Researcher: The binder covers a run of strands and loops at the N-terminal end of a bacterial acyltransferase sequence.

The target is: MHRVYLDTEGADGFIEIGERVYIGTACLLHGHKGLVIGADSLLAQNITITPYSHIFEDPDKPIIAQGGHTRMVTIGRDCYLGMSVTVLYSADIGDGAVIGSGAVVVKPVPPYSVAVGVPAKVIRSRGRQVGGPASREG

The starting minibinder is: MKKKKIELEIKGKHNGDYEATLELDEDDPKAKATGKRLDGSPLTEKQKKYVKKLAKRFHKSFFN

Folding the sequences together gives this model.
């Protein structure tokens, strides 16, 4: 069974999915302040895009009473997100980025980067080096 | 694969909560979509429009 969850419960919520986007089964996509997925991107199975993080900085109040943060999340065009990737509300995925399976993306991933791990870290470019077109490495 | 079935669960304060089933056929680019609201009633026109848009996106993804 191929099942996808789309949750736009926030007042400004929406989810926009570009052309030729593949979304694998069991993806949980939240767009409480908006989620945009650019054209030609591939989301494998079990991807979670999380809408919200509670504030917990005051130890004298229950966390549920401290509110939270939410932001619009953008996944660029021609991205590849491997199986079971989690993208936090605090992170955008730049055009052409590749996210390794099982990664947790906590901050923005630059365009044409390959990022892996928990937390996700860039390990190389997708055929380009930072600093110019003459630095291409495959 | 000539045919694919995708189940959608959609939640939102502006569109309400509903479920939809997309039936994608390689030979029919106008992919079929059906669905119902949480209380079992038929989808609204706004919900139908959104689901049809999703059906087109998924169809191109699977067969294009």

How do they meet?

Modeller: All structures and binding outcomes here are computed, not measured. The binder's first strand pairs with the backbone of target H2, V4, L6 and T8, while its helix lies across target I15 to I23. Each mutant is compared with the parent, the best binder so far.

Researcher: Would I regret ordering E9D+R57H+K60Y+F62I?

Modeller: Not really; predicted binding is about unchanged, so the parent stays. The helix loses its salt bridges to target E19, and binder position 62 loses target H2. On the strand, binder D9 gains a salt bridge to target R3, which may compensate.

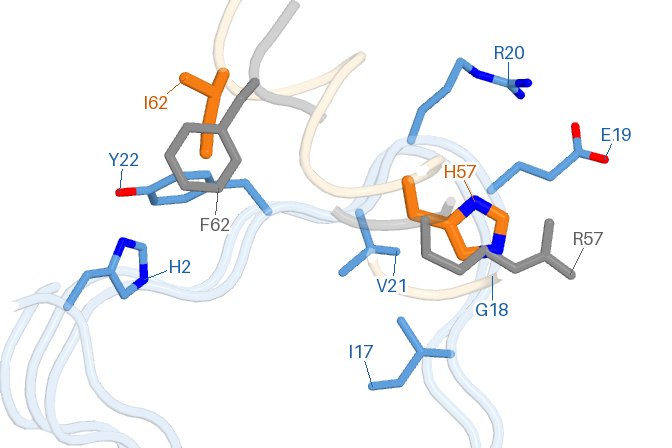
R57H and F62I near target H2, E19 and Y22, with old side chains gray, new ones orange and target residues blue. Only one of the repeated predictions is pictured each time, with dashes for its possible hydrogen bonds; the description keeps to bonds found in a majority of the models.

Researcher: Is I6V+F58Y a stronger or weaker candidate?

Modeller: Weaker, the prediction suggests. Binder V6 still rests against target H2, but helix position 58 trades packing against target I23 for a hydrogen bond to its backbone. A hydroxyl may suit this greasy spot poorly, though neither edit is isolated.

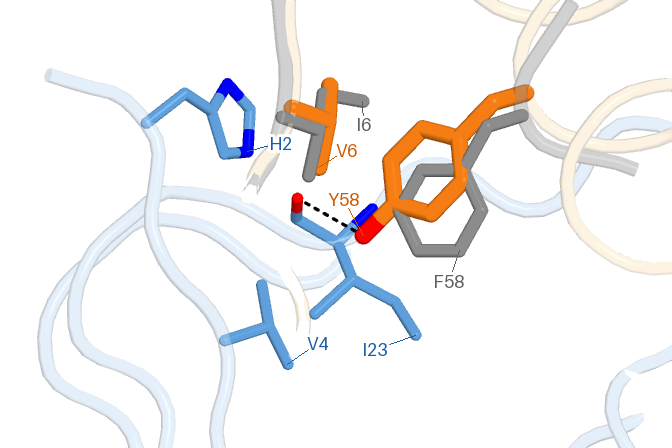
F58Y and I6V with target H2, V4 and I23.

Researcher: Up, down or flat: how does E7D+L8R affect binding?

Modeller: Sharply down in the prediction, with no reliable placement. Binder E7 originally pairs with target H2 and V4 and lies against target M1 and R3, while binder L8 grazes target V4. Shortening one and charging the other may unsettle the pairing strand.

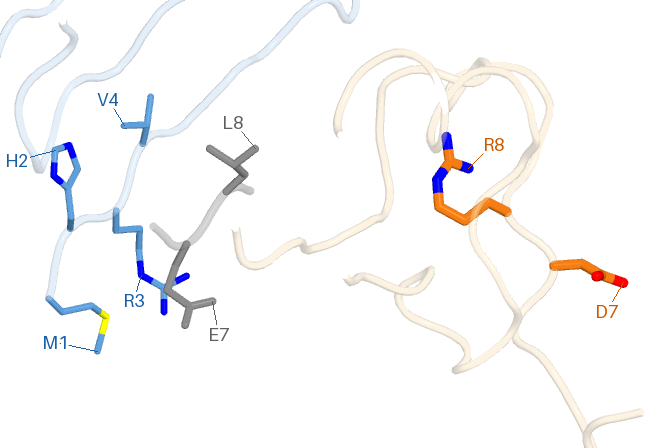
E7D and L8R overlaid on the parent's pose, beside target M1 through V4.

Researcher: Is K11N+R57Y an order I'd regret?

Modeller: Probably; predicted binding gets worse, and the arrangement is uncertain. The parent sets binder K11 beside target D7 and binder R57 against target E19. Both edits remove positive charge near acids, but the new side chains' shapes could matter instead.

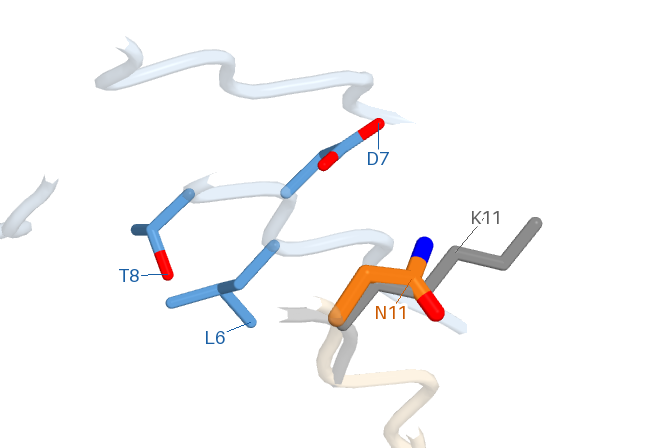
K11N with target L6, D7 and T8.

Researcher: Stronger or weaker with K4S+K11L?

Modeller: Much weaker, as modelled, and no clear binding mode emerges. Serine may be too short to keep binder K4's contact with target H2, and leucine may fit poorly beside target D7. Either strand edit could be responsible.

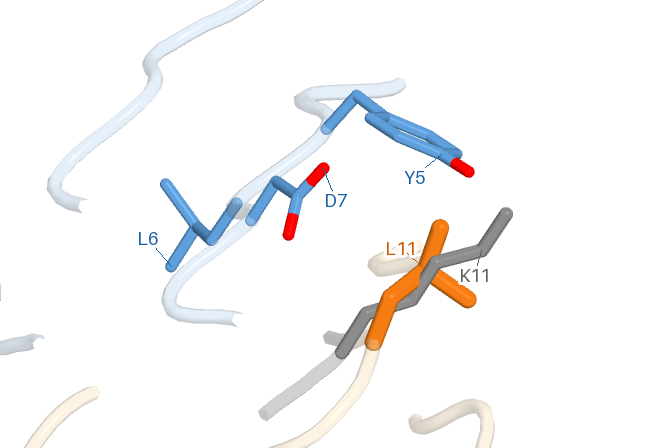
K11L with target Y5, L6 and D7.

Researcher: Up, down or flat for G12S+K13Y?

Modeller: Far down, by prediction. In the parent's loop, G12 brushes target T8 and E9, and binder K13 leans on that glutamate. The mutant has no dependable pose; perhaps tyrosine is a poor partner for the acid, or serine restricts the turn.

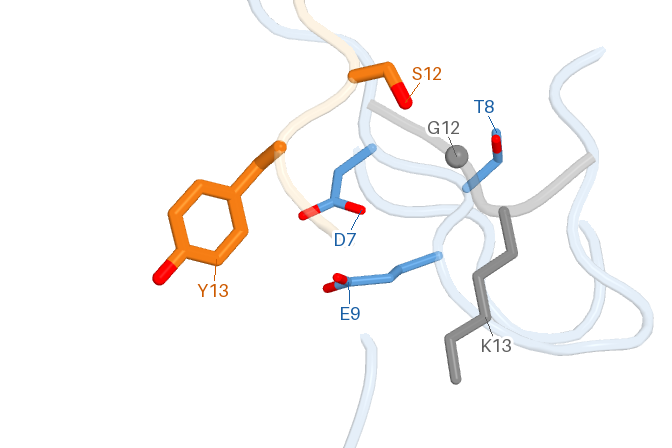
K13Y and G12S overlaid on the parent's pose, near target D7, T8 and E9.

Researcher: Would I regret E9K+I10V+K11P+F62L?

Modeller: Probably; expected binding is far worse, with no trustworthy placement. Binder positions 9 to 11 normally run along target V4 to T8, and binder F62 covers target H2 and Y22. Proline lacks the backbone NH used in strand pairing, making it a plausible suspect among these edits.

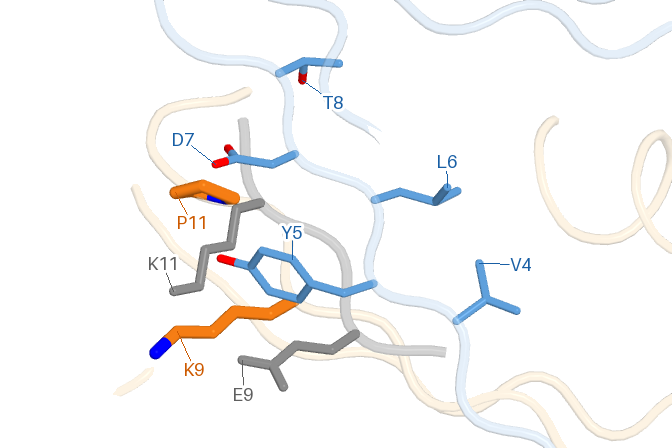
K11P and E9K along target V4 through T8.

Researcher: Does R57W+F62Y make a stronger or weaker candidate?

Modeller: Weaker, by prediction, and its contacts are unresolved. Tryptophan cannot reproduce binder R57's salt bridge to target E19, and tyrosine adds a hydroxyl near target H2 and Y22. The extra bulk may keep the helix from settling.

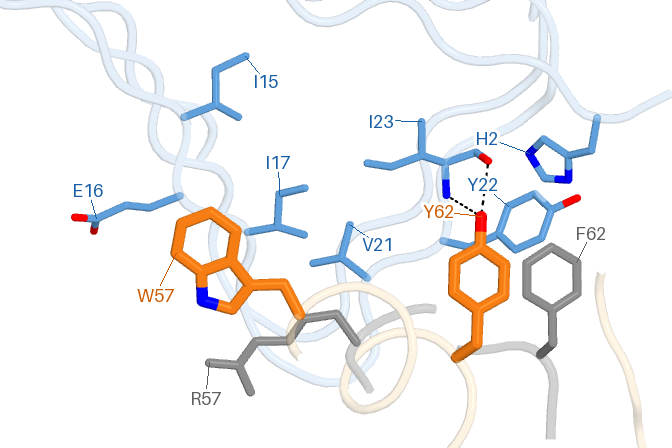
R57W and F62Y with target H2, I17, V21 and Y22.

Researcher: Which way does binding go with E7K+K11V?

Modeller: Steeply down, as computed, without a settled pose. Binder E7 lies against target R3, so lysine there may be repelled. Valine also removes a positive charge beside target D7, and the effects cannot be separated.

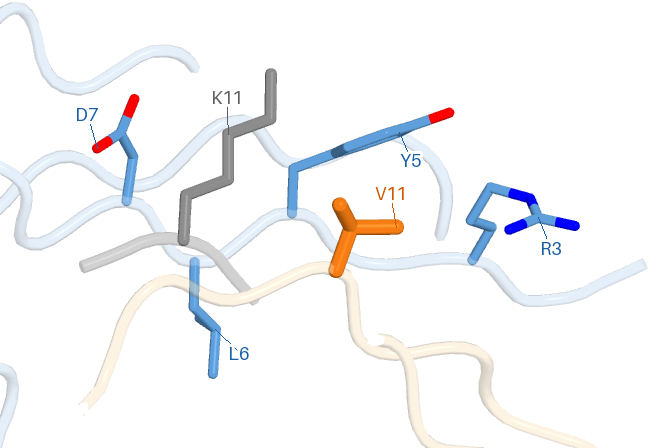
K11V overlaid on the parent's pose, with target R3, Y5, L6 and D7.

Researcher: Would I regret ordering L38T+F58L?

Modeller: No, predicted binding improves, and this becomes the parent. Binder L58 keeps the packing against target I23, while loop position 38 has no lasting target contact either way. Binder R57 gains backbone hydrogen bonds to target R20 and V21, and binder H59 meets target R20, though binder S61 and F62 lose contacts. Leucine may let the helix reseat.

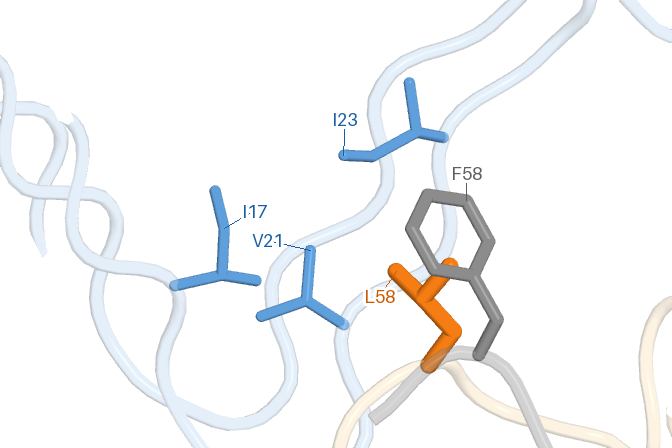
F58L with target I17, V21 and I23.

Researcher: Is H14K+K52Q+R57H+S61G stronger or weaker?

Modeller: Stronger, as modelled, and all four edits carry forward. Binder H57 gives up the salt bridge to target E19 and the backbone bond to target V21, but gains a hydrogen bond to target G18's backbone. Binder L58 now reaches target V21, and binder F62 regains target H2, while binder H59 loses its contacts. Binder K14 and G61 only skim the surface, and Q52 stays clear. Smaller helix side chains may allow a closer fit.

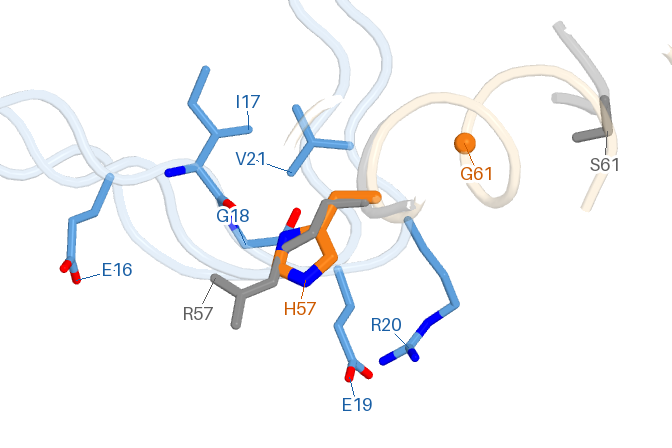
R57H and S61G beside target E16 through V21.

Researcher: Up, down or flat for K5R+K11I?

Modeller: Flat in the prediction, so the parent stays. Binder position 5 still just grazes target H2. Binder I11 keeps the backbone bonds and the contact with target D7, adding target Y5. Lysine therefore seems dispensable here, perhaps because isoleucine suits a strand.

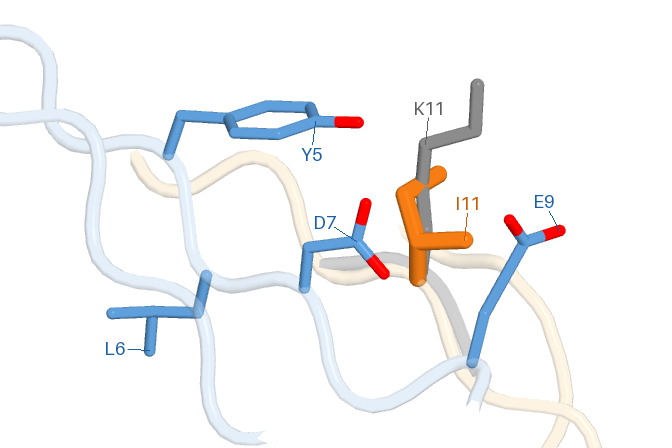
K11I with target Y5, L6, D7 and E9.

Researcher: Is E7Q+E9A+I10V+K60R something I'd regret?

Modeller: Probably; predicted binding is far worse. The contacts don't explain it, since the strand still pairs along target H2 to L6 and binder R60 still meets target R20. Removing two acids near target R3 might spoil the charge match.

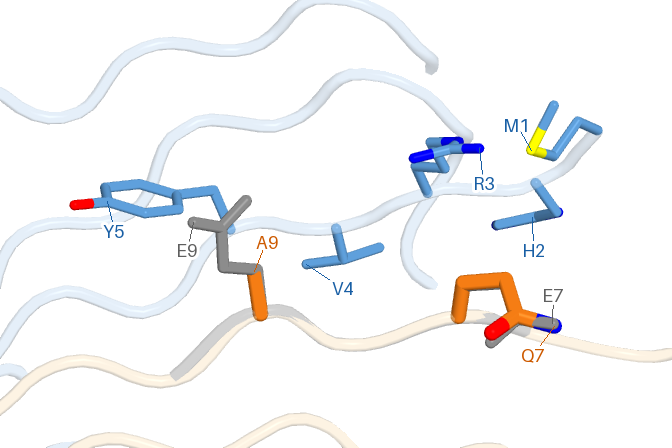
E7Q and E9A along target M1 through Y5.

Researcher: Stronger or weaker with K5E+F62D?

Modeller: Weaker, the prediction says. Binder position 5 remains marginal, but D62 abandons target H2 and Y22. Binder K4, H57 and L58 also lose contacts, although binder H59 gains some. A small acid probably cannot replace a ring against those aromatic side chains.

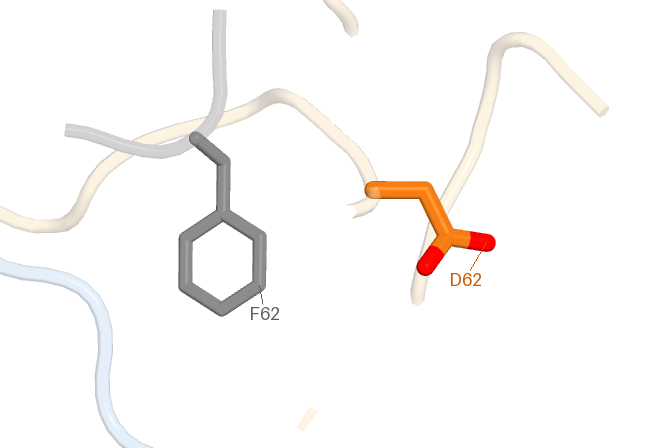
F62D with the parent laid onto the mutant's pose and no target residue near enough to draw.

Researcher: Up, down or flat for G12A+K60D?

Modeller: Up, as computed, making this the parent. Binder A12 lightly touches target E9 as well as T8. Binder D60 lies against target R20, as lysine did, so like charges become opposite ones. That could explain the gain, though alanine may contribute.

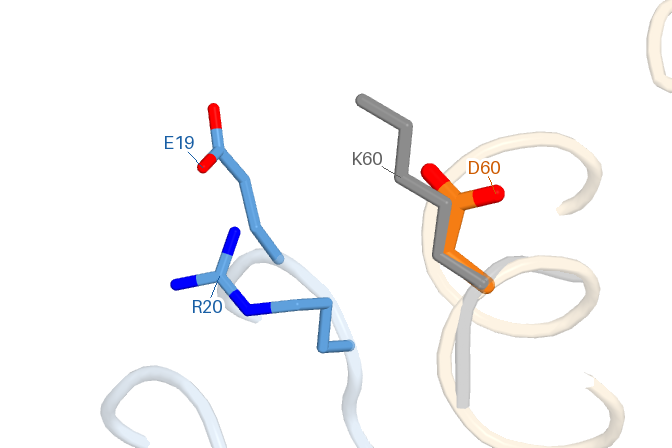
K60D beside target E19 and R20.

Researcher: Would I regret ordering E45K+H59V?

Modeller: Probably; predicted binding falls a long way, and no convincing complex forms. Neither helix position steadily touches the target in the parent, so contacts offer no explanation. Valine's poor fit to helices is one possibility.

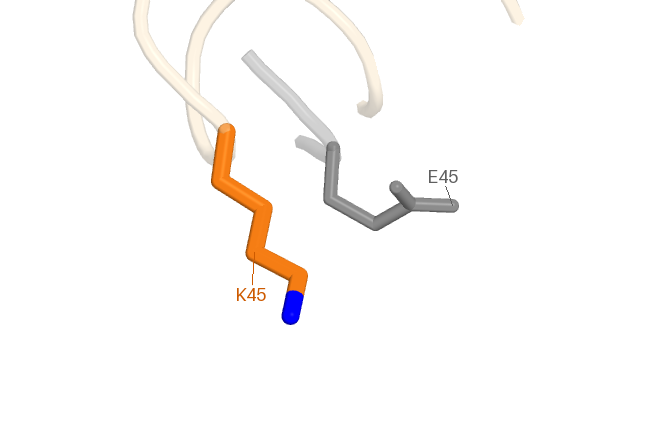
E45K, with no target residue close enough to show.

Researcher: Is A31G+K53R stronger or weaker?

Modeller: Neither; it is predicted to be about equivalent, and the parent stays. These loop and helix positions make no sustained target contact before or after, which fits their apparent tolerance.

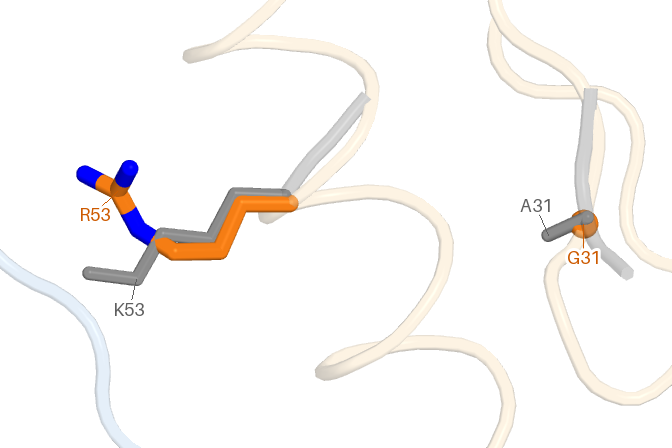
K53R and A31G, with no target residue in drawing range.

Researcher: Which way does E23D+K49E move binding?

Modeller: Far down, by prediction. Neither position, on the second strand and the helix, holds the target before or after. Binder K11 loses its contact with target E9, but binder D17 also moves away from that like charge, so the large drop remains unexplained.

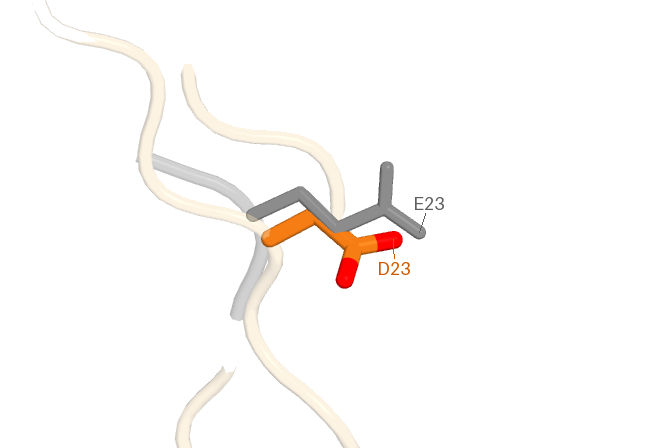
E23D, with no target residue near enough to appear.

Researcher: Which design is best overall?

Modeller: The one carrying G12A+H14K+L38T+K52Q+R57H+F58L+K60D+S61G. It is predicted to bind far better than the start, with a confidently modelled interface.

Its sequence is: MKKKKIELEIKAKKNGDYEATLELDEDDPKAKATGKRTDGSPLTEKQKKYVQKLAKHLHDGFFN

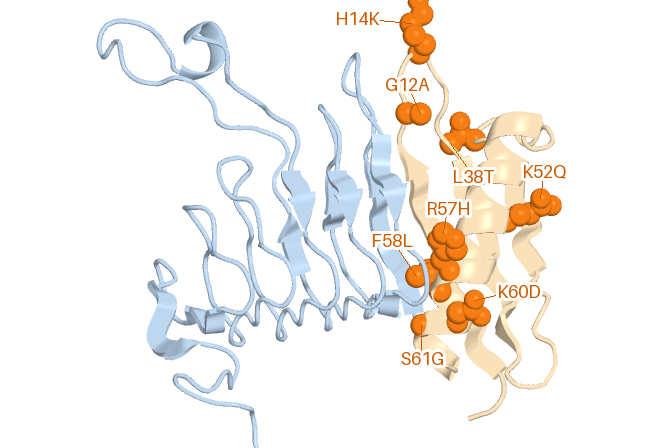
The whole final complex, with the target pale blue, the binder pale orange and side chains changed from the start as orange spheres.

Researcher: What does this target want from a binder?

Modeller: The predictions favor a strand paired through binder positions 7, 9 and 11, with acids at 7 and 9 near target R3. Binder K4 and I6 cover target H2, binder I10 meets target L6, and position 11 accepts lysine or isoleucine.

On the helix, they favor keeping binder Y50 bonded to target I15's backbone and binder L54 against target I17. The preferred combination adds histidine at 57 for hydrogen bonds to the target backbone, leucine at 58 against target V21 and I23, an acid at 60 beside target R20, and phenylalanine at 62 over target H2 and Y22.

They disfavor mutants with proline in the pairing strand, positive charge at binder positions 7 to 9, tyrosine at 13 or 58, large aromatics at 57, or an acid at 62, and even edits away from the interface can be costly. Because every edit comes with others, each single-position preference remains an inference.